# Mutating a minibinder against ThiS

Target, the sulfur carrier protein ThiS from Parashewanella: MIQINYNGDQISIDKNSTILSAIEQAILLRDESISLKGIAVVYNNKVLPRRLWTETVCQQSDELQVFQAVAGG

Starting design, a 77-residue minibinder: SLSSKERREAMKELVKALKKEYKGDDAEDIAEAIVIIFFNYKERGDKSAKKALARLAQKNPDVKDILVNYGFDIEEQ

The two are predicted to dock like this:
Amino acid sequence: MIQINYNGDQISIDKNSTILSAIEQAILLRDESISLKGIAVVYNNKVLPRRLWTETVCQQSDELQVFQAVAGG
Amino acid sequence: SLSSKERREAMKELVKALKKEYKGDDAEDIAEAIVIIFFNYKERGDKSAKKALARLAQKNPDVKDILVNYGFDIEEQ
């Protein structure tokens, strides 16, 4: 297990998790109702495009922010 | 929960990222992320970020389509 910051909260996820897997684990751990469609991912202060979600492995103490689309702002 | 100052700084970095990548394979995803974050931060009044996004939309039709799909108002002639 490693510890990451997810949306301002520390959570424990499996070691060697991709960003995609980390998001899925975070959603389950927090009992969230989030679709992976229409979200933005910021990884260590950089926007992470969807292509890299399965290619980037989380590290200990990483910061991960997930934003959901809002209607009409 | 970022402060207004922190949100403005984050938007500057996101716009910088899109300017760097708007011709690349990731442009659509980065544009989508930026507009989602823009509306989350309620930064519709940030004229600098809005102007930069509109300019990049004129340069890449796929970026434009993403922004319009999320309700971003692109200025027309």
């Amino acid at each position: 297990m490693i510890q990451i910051n997810y949306n301002g909260d520390q959570i424990s996820i499996d070691k060697n998790s991709t960003i995609l897997s980390a998001i899925e684990q975070a959603i389950l751990l927090r009992d969230e109702s989030i679709s992976l469609k229409g979200i933005a991912v910021v990884y260590n202060n950089k926007v992470l495009p969807r292509r890299l979600w399965t290619e980037t492995v989380c590290q200990q103490s990483d910061e991960l922010q997930v934003f959901q689309a809002v209607a009409g702002g | 929960s970022l402060s207004s100052k922190e949100r403005r700084e984050a938007m500057k970095e996101l716009v910088k990222a899109l300017k760097k990548e708007y011709k690349g394979d990731d442009a659509e995803d980065i544009a989508e992320a930026i507009v989602i974050i823009f509306f989350n931060y309620k930064e519709r009044g940030d004229k600098s970020a809005k102007k930069a996004l509109a300019r990049l939309a004129q340069k890449n039709p796929d970026v434009k389509d993403i922004l319009v799909n999320y309700g971003f108002d692109i200025e027309e002639q």

The site centered on target strand residues A40 and F67, flanked by V47, P49 and A69 in loops, with the basic R50 and R51 in a helix at one end. Binder helix 2 laid A33, I36 and I37 on the nonpolar surface and turned D26, D29 and E32 toward the arginines.

Every structure and binding outcome here was computed, and none was measured. Each mutant was built on, and compared with, the template, meaning the best design up to that point. All mutations were in the binder.

## D46S

Binder D46 sat in a loop, without lasting target contact. The predicted call on D46S was reduced binding. Serine made no steady contact either, so the interface did not explain the loss, and the starting design stayed the template.

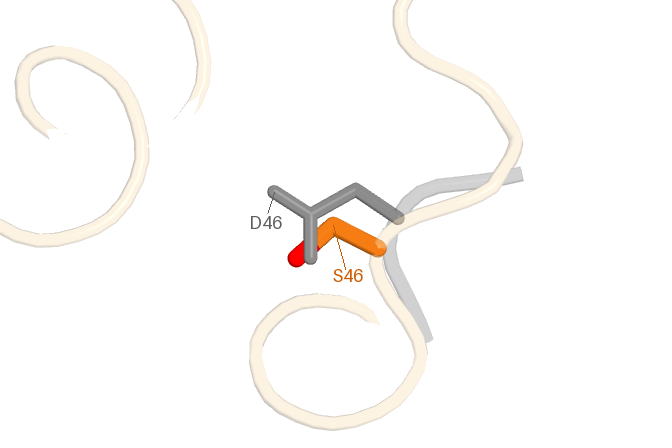
D46S, with no target residue near enough to draw; close-ups show old side chains in gray, new ones in orange and target residues in blue. Each close-up shows one of several predicted models, with close polar atoms joined by dashes; the text goes by what most predictions agree on, which may be fewer bonds.

## E32Q/A33K/I37W

On helix 2, E32 formed a salt bridge with target R50, A33 touched target A40 and V47, and I37 touched target A40 and F67. The modelled grip of this mutant loosened sharply. It could not be placed reliably. Lysine and tryptophan may have crowded the nonpolar patch, although the loss of the acid could also have contributed.

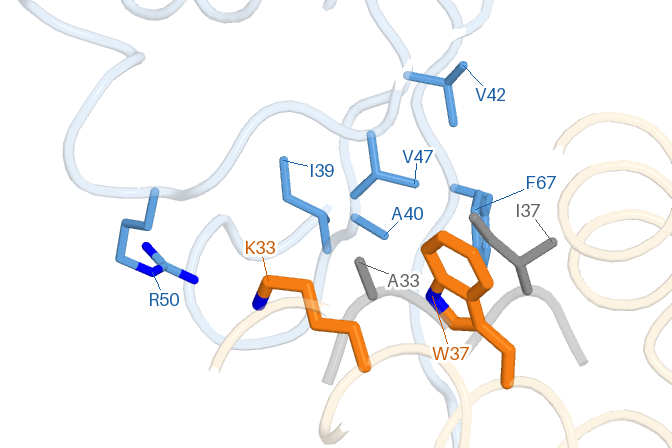
I37W and A33K among target I39, A40, V42, V47, R50 and F67.

## I37F/Y41F

Binder I37 and Y41, a helical turn apart, both leaned on target F67. With phenylalanine at each, predicted association was disfavored relative to the template. No dependable pose emerged to show whether the added bulk or the missing hydroxyl mattered.

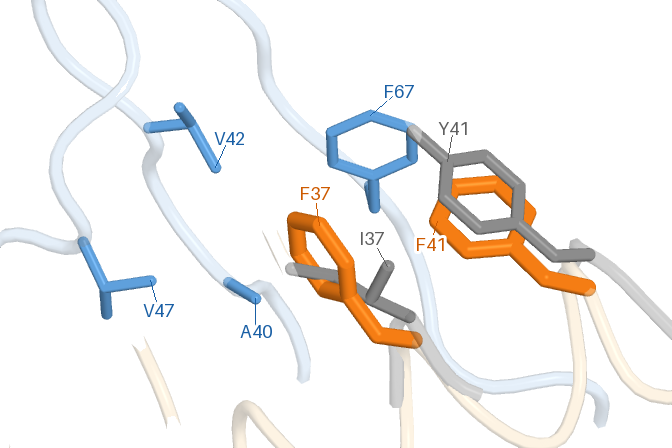
I37F and Y41F with target A40, V42, V47 and F67.

## D26E/Y41K

Binder D26 rested on target P49 and paired with target R51, while Y41 met target F67. With D26E/Y41K installed, the design was predicted to be a far inferior binder. Its placement was uncertain. The longer acid may have fitted poorly, or lysine may have been a bad neighbor for the target's ring.

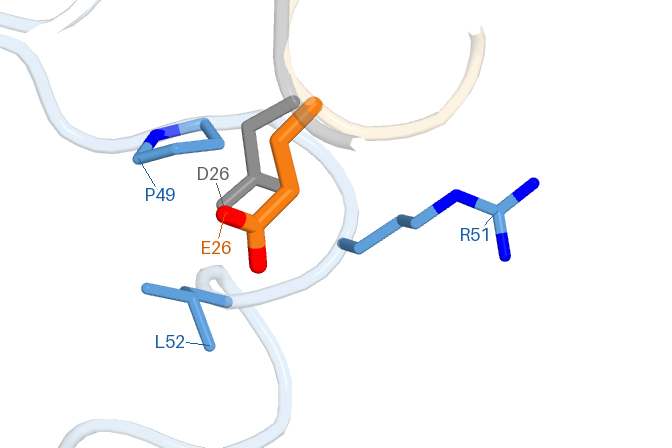
D26E beside target P49, R51 and L52.

## D26Y

This mutation changed only the aspartate facing target P49 and R51. The prediction for D26Y was much reduced binding. No reliable complex formed in the model, plausibly because a bulky neutral ring could not replace a short acid beside arginine.

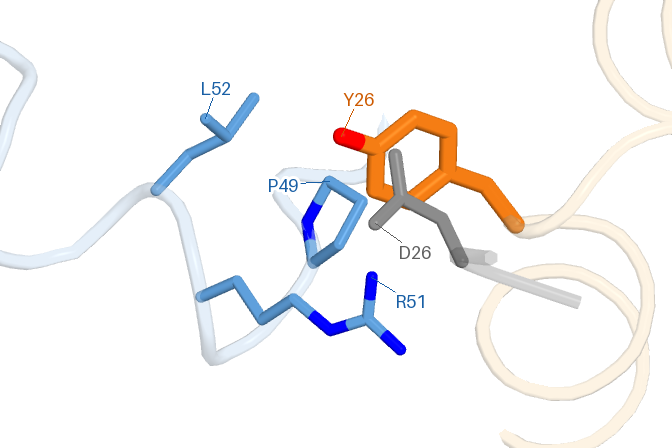
D26Y beside target P49, R51 and L52.

## D29N/I36R/R44H

Binder D29 hydrogen-bonded to the backbone of target R50, I36 nestled among target G38, I39, A40, F67 and A69, and R44 had no steady partner. The computed grip loosened greatly. The pose was unresolved, but a long, charged arginine in the nonpolar center was a reasonable suspect, as was neutralizing D29.

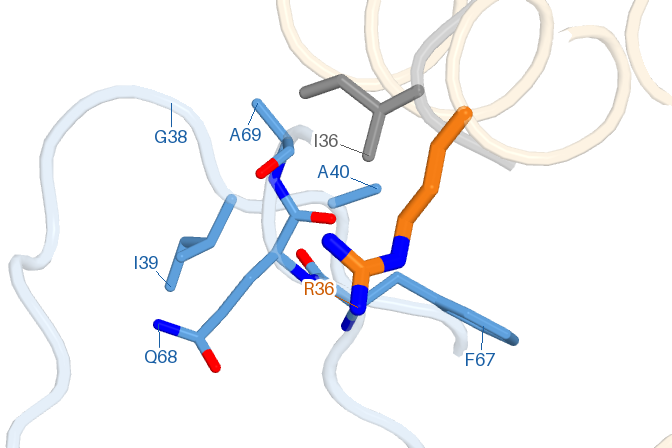
I36R, laid onto the template's pose, with target G38, I39, A40, F67, Q68 and A69.

## D26N/E32D

Binder D26 and E32 made salt bridges to target R51 and R50, respectively. For this mutant, predicted association was strongly disfavored. No trustworthy pose was found. Neutralizing one acid and shortening the other may have weakened both pairings. The starting design remained the template.

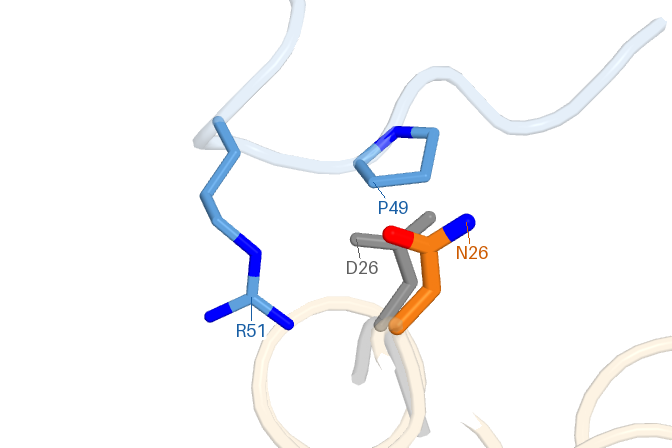
D26N with target P49 and R51.

## A31G

Binder A31 lay in helix 2 without a steady target contact. With A31G installed, the design was predicted to be a far superior binder, and it became the template.

Glycine had no target partner either, but the binder shifted. Its I30 reached target P49, and its F39 and E43 reached target V70. The E32 salt bridge disappeared, A33 left target V47, and Y41 left target F67. Glycine usually destabilizes a helix, but removing the methyl group may have let this one settle differently.

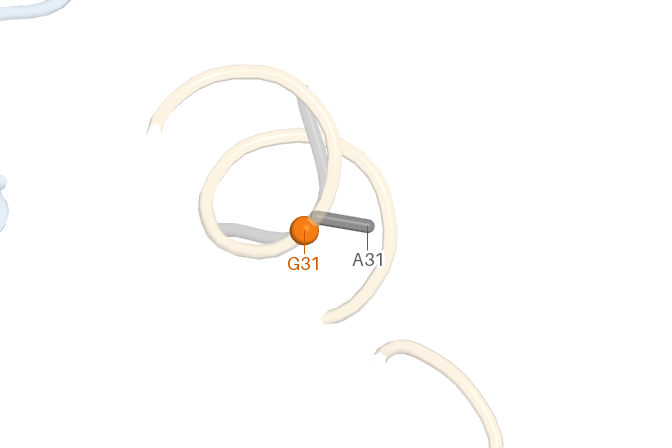
A31G, with no target residue near enough to draw.

## S4T/I37F/E43A

Binder S4, in helix 1, had no target partner, I37 touched target A40 and F67, and E43 touched target V70. The predicted call was essentially unchanged binding, so the template stood. F37 extended to target V42 and V47, while A43 only grazed V70 and binder A33 lost target A40. Gains and losses may have cancelled.

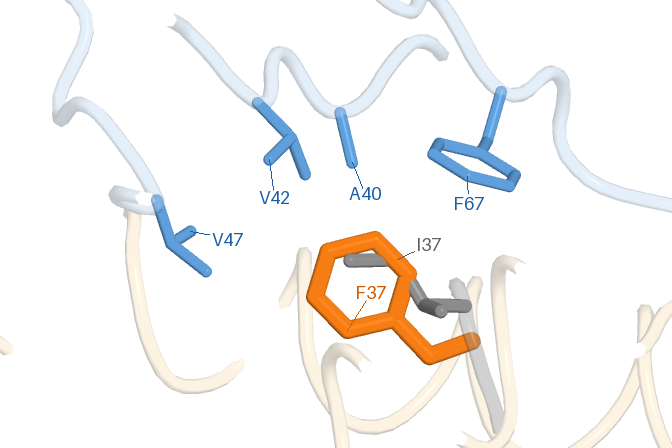
I37F with target A40, V42, V47 and F67.

## R7N/N40I/A52Y

Binder R7 touched target G73, and N40 met target F67 while hydrogen-bonding to the Q68 backbone. A52, in helix 3, grazed target Q65. The modelled grip neither tightened nor loosened appreciably, and the template was kept.

I40 lay against target F67, Q68 and A69, Y52 reached target V42 and V47, and binder R44 took up a bond to the Q68 backbone. Lost contacts with target V70 and G73 may have offset these gains.

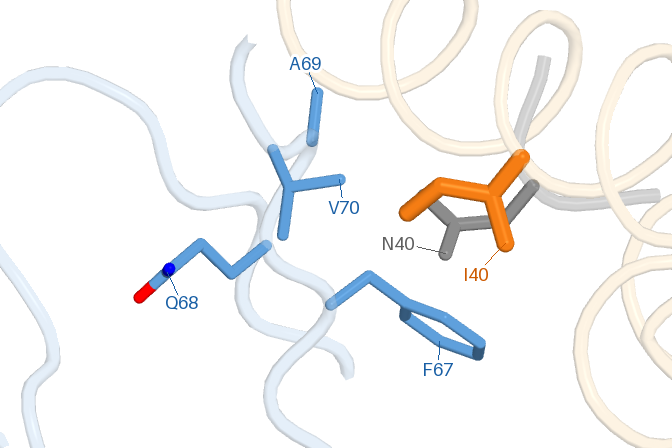
N40I with target F67, Q68, A69 and V70.

## F39Y/R55K

Binder F39 rested on target V70, and R55 in helix 3 hydrogen-bonded to target N45. Predicted association of this mutant was strongly disfavored relative to the template.

Y39 scarcely reached V70, K55 lost N45, and the binder shifted, pulling its I30 off target V47 and P49. Contacts from the starting design returned at binder L14 and Y41, suggesting that these conservative changes partly undid the earlier shift.

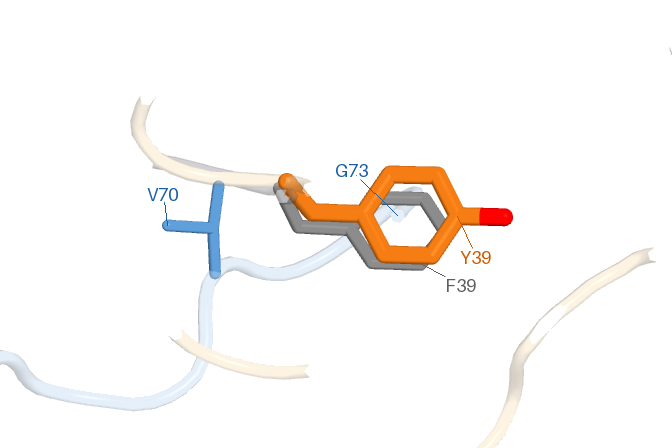
F39Y with target V70 and G73.

## I36R/N40L/R55Q

Binder I36 covered the center around target A40 and F67, while N40 and R55 hydrogen-bonded to target Q68 and N45. With these mutations installed, the design was predicted to be an inferior binder.

R36 left the nonpolar patch for the backbone of target G38. L40 and Q55 stayed in contact without their predecessors' hydrogen bonds, and binder F39 and E43 lost target V70. Uncovering the center was a plausible cost, though I36R was never tested alone.

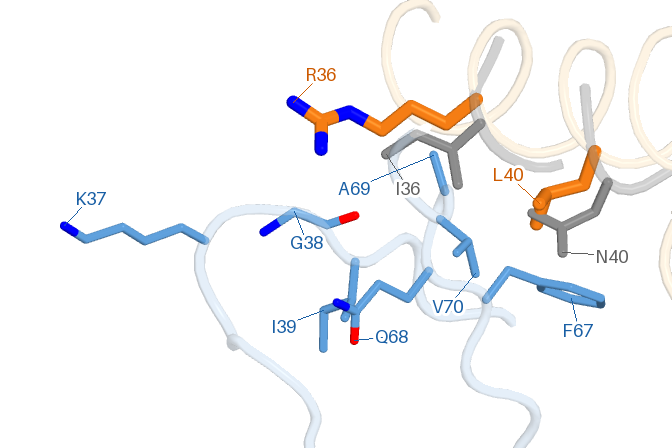
I36R and N40L with target K37, G38, I39 and F67 through V70.

## S48R/A52V

In helix 3, S48 touched target F67 and A52 only brushed target Q65. The predicted call on S48R/A52V was enhanced binding, and both joined A31G in the template.

R48 spanned target N7 and F67, and V52 met target V42 and F67. The larger side chains probably filled space between helix 3 and the target's strands, but their contributions were not separated.

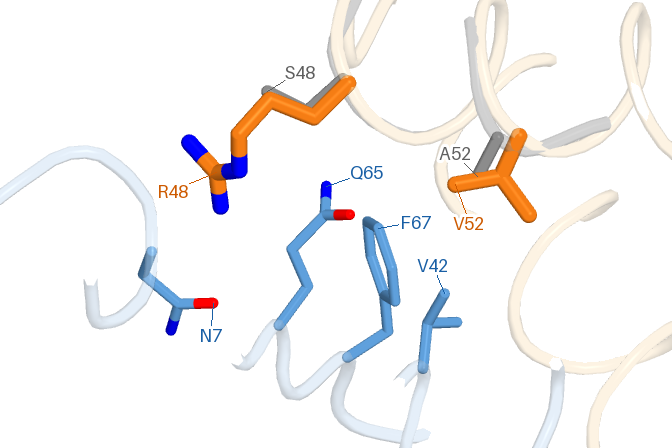
S48R and A52V with target N7, V42, Q65 and F67.

## R55V

Binder R55 lay against target N45 and hydrogen-bonded to it. The computed grip of R55V was about as tight as before, and the template stayed. Valine hardly reached N45, so the bond appeared dispensable here. That cast some suspicion on F39Y in the earlier pair, although the template and substitution differed.

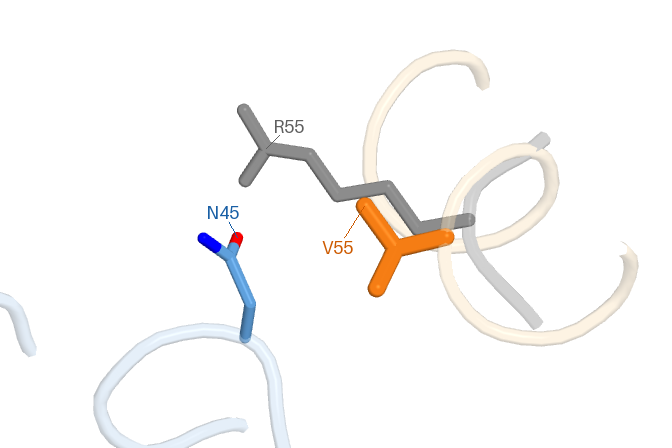
R55V beside target N45.

## E43Q

Binder E43, late in helix 2, touched target V70. For E43Q, predicted association was on par with the template, which was retained. Glutamine kept the contact, suggesting that it did not depend on charge.

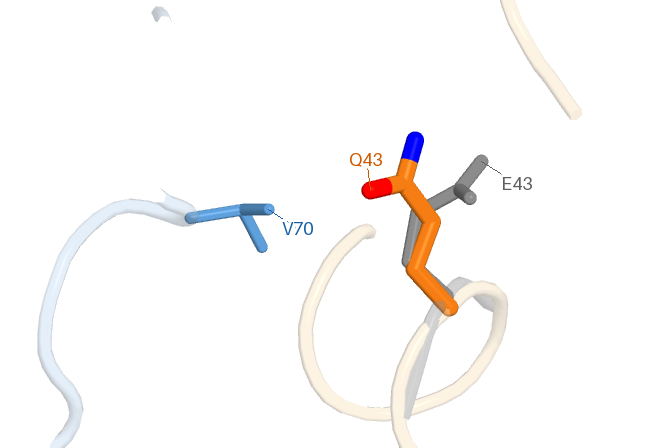
E43Q beside target V70.

## D26R/A33G/R55E

Binder D26 paired with target R51, A33 sat on target A40, and R55 bonded to target N45. With all three replaced, the design was predicted to be a poorer binder.

R26 moved to target L52, G33 and E55 made only glancing contacts, and binder E43 and R44 lost target V70. Binder D25 took over the salt bridge to target R51, perhaps cushioning the loss of D26.

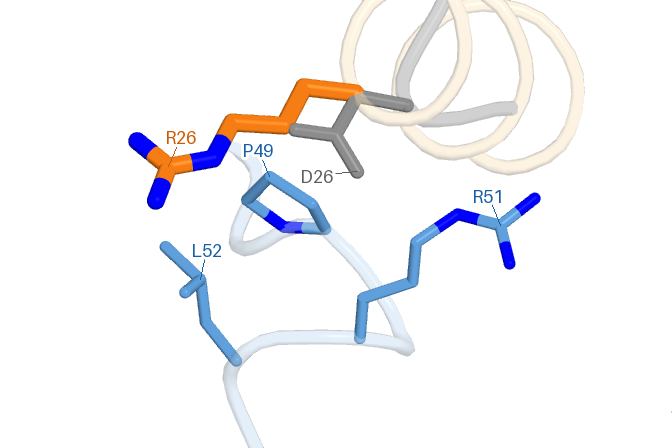
D26R with target P49, R51 and L52.

## D25E/F39M/K51R

Binder F39 touched target V70, whereas D25 in helix 2 and K51 in helix 3 had no steady target partners. The predicted call was enhanced binding, and this mutant became the template.

M39 kept the V70 contact, and binder E25 and R51 gained none. Flexible methionine may have fitted the valine better, or glutamate may have steadied the helix, but the contacts did not explain the gain.

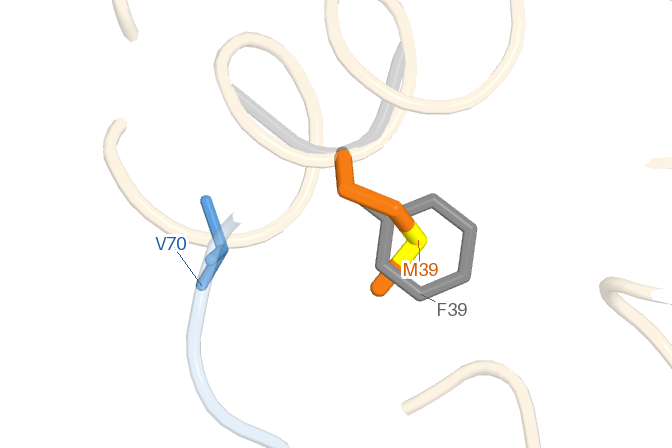
F39M beside target V70.

## The final design and what ThiS wants

The best design carried D25E/A31G/F39M/S48R/K51R/A52V. It was predicted to bind far better than the start, with a confidently modelled interface.

Final sequence: SLSSKERREAMKELVKALKKEYKGEDAEDIGEAIVIIFMNYKERGDKRAKRVLARLAQKNPDVKDILVNYGFDIEEQ

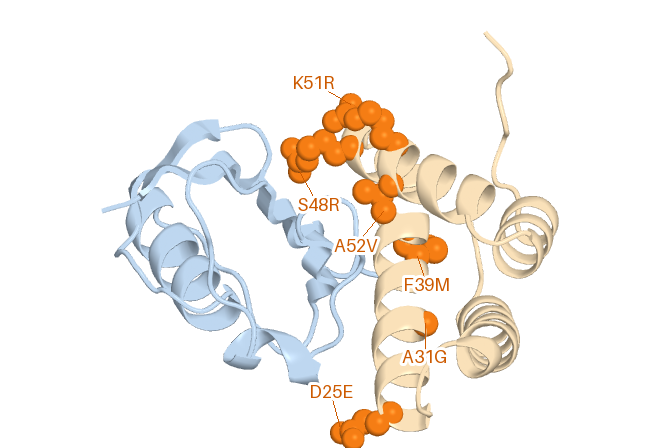
The final complex, with the target pale blue, the binder pale orange and side chains that differ from the start as orange spheres.

The predictions favored a nonpolar face on binder helix 2, with small A33 and branched I36 and I37 over target A40 and F67, and I30 on target V47 and P49. At the basic end they favored short acids, with binder D26 pairing with target R51 and D29 bonding to the R50 backbone. At the other end, binder M39 met target V70 and N40 bonded to the target Q68 backbone. Helix 3 did better with R48 and V52 together around target F67. Glycine at binder position 31 gave the largest gain without any steady target contact.

Binder positions 43 and 55 tolerated glutamine and valine, respectively, and the E32 salt bridge was not needed after the shift. The predictions disfavored every mutant that replaced D26, as well as D46S. They also disfavored combinations that put tyrosine at binder position 39 or positive charge at 33 or 36, over the target's nonpolar center.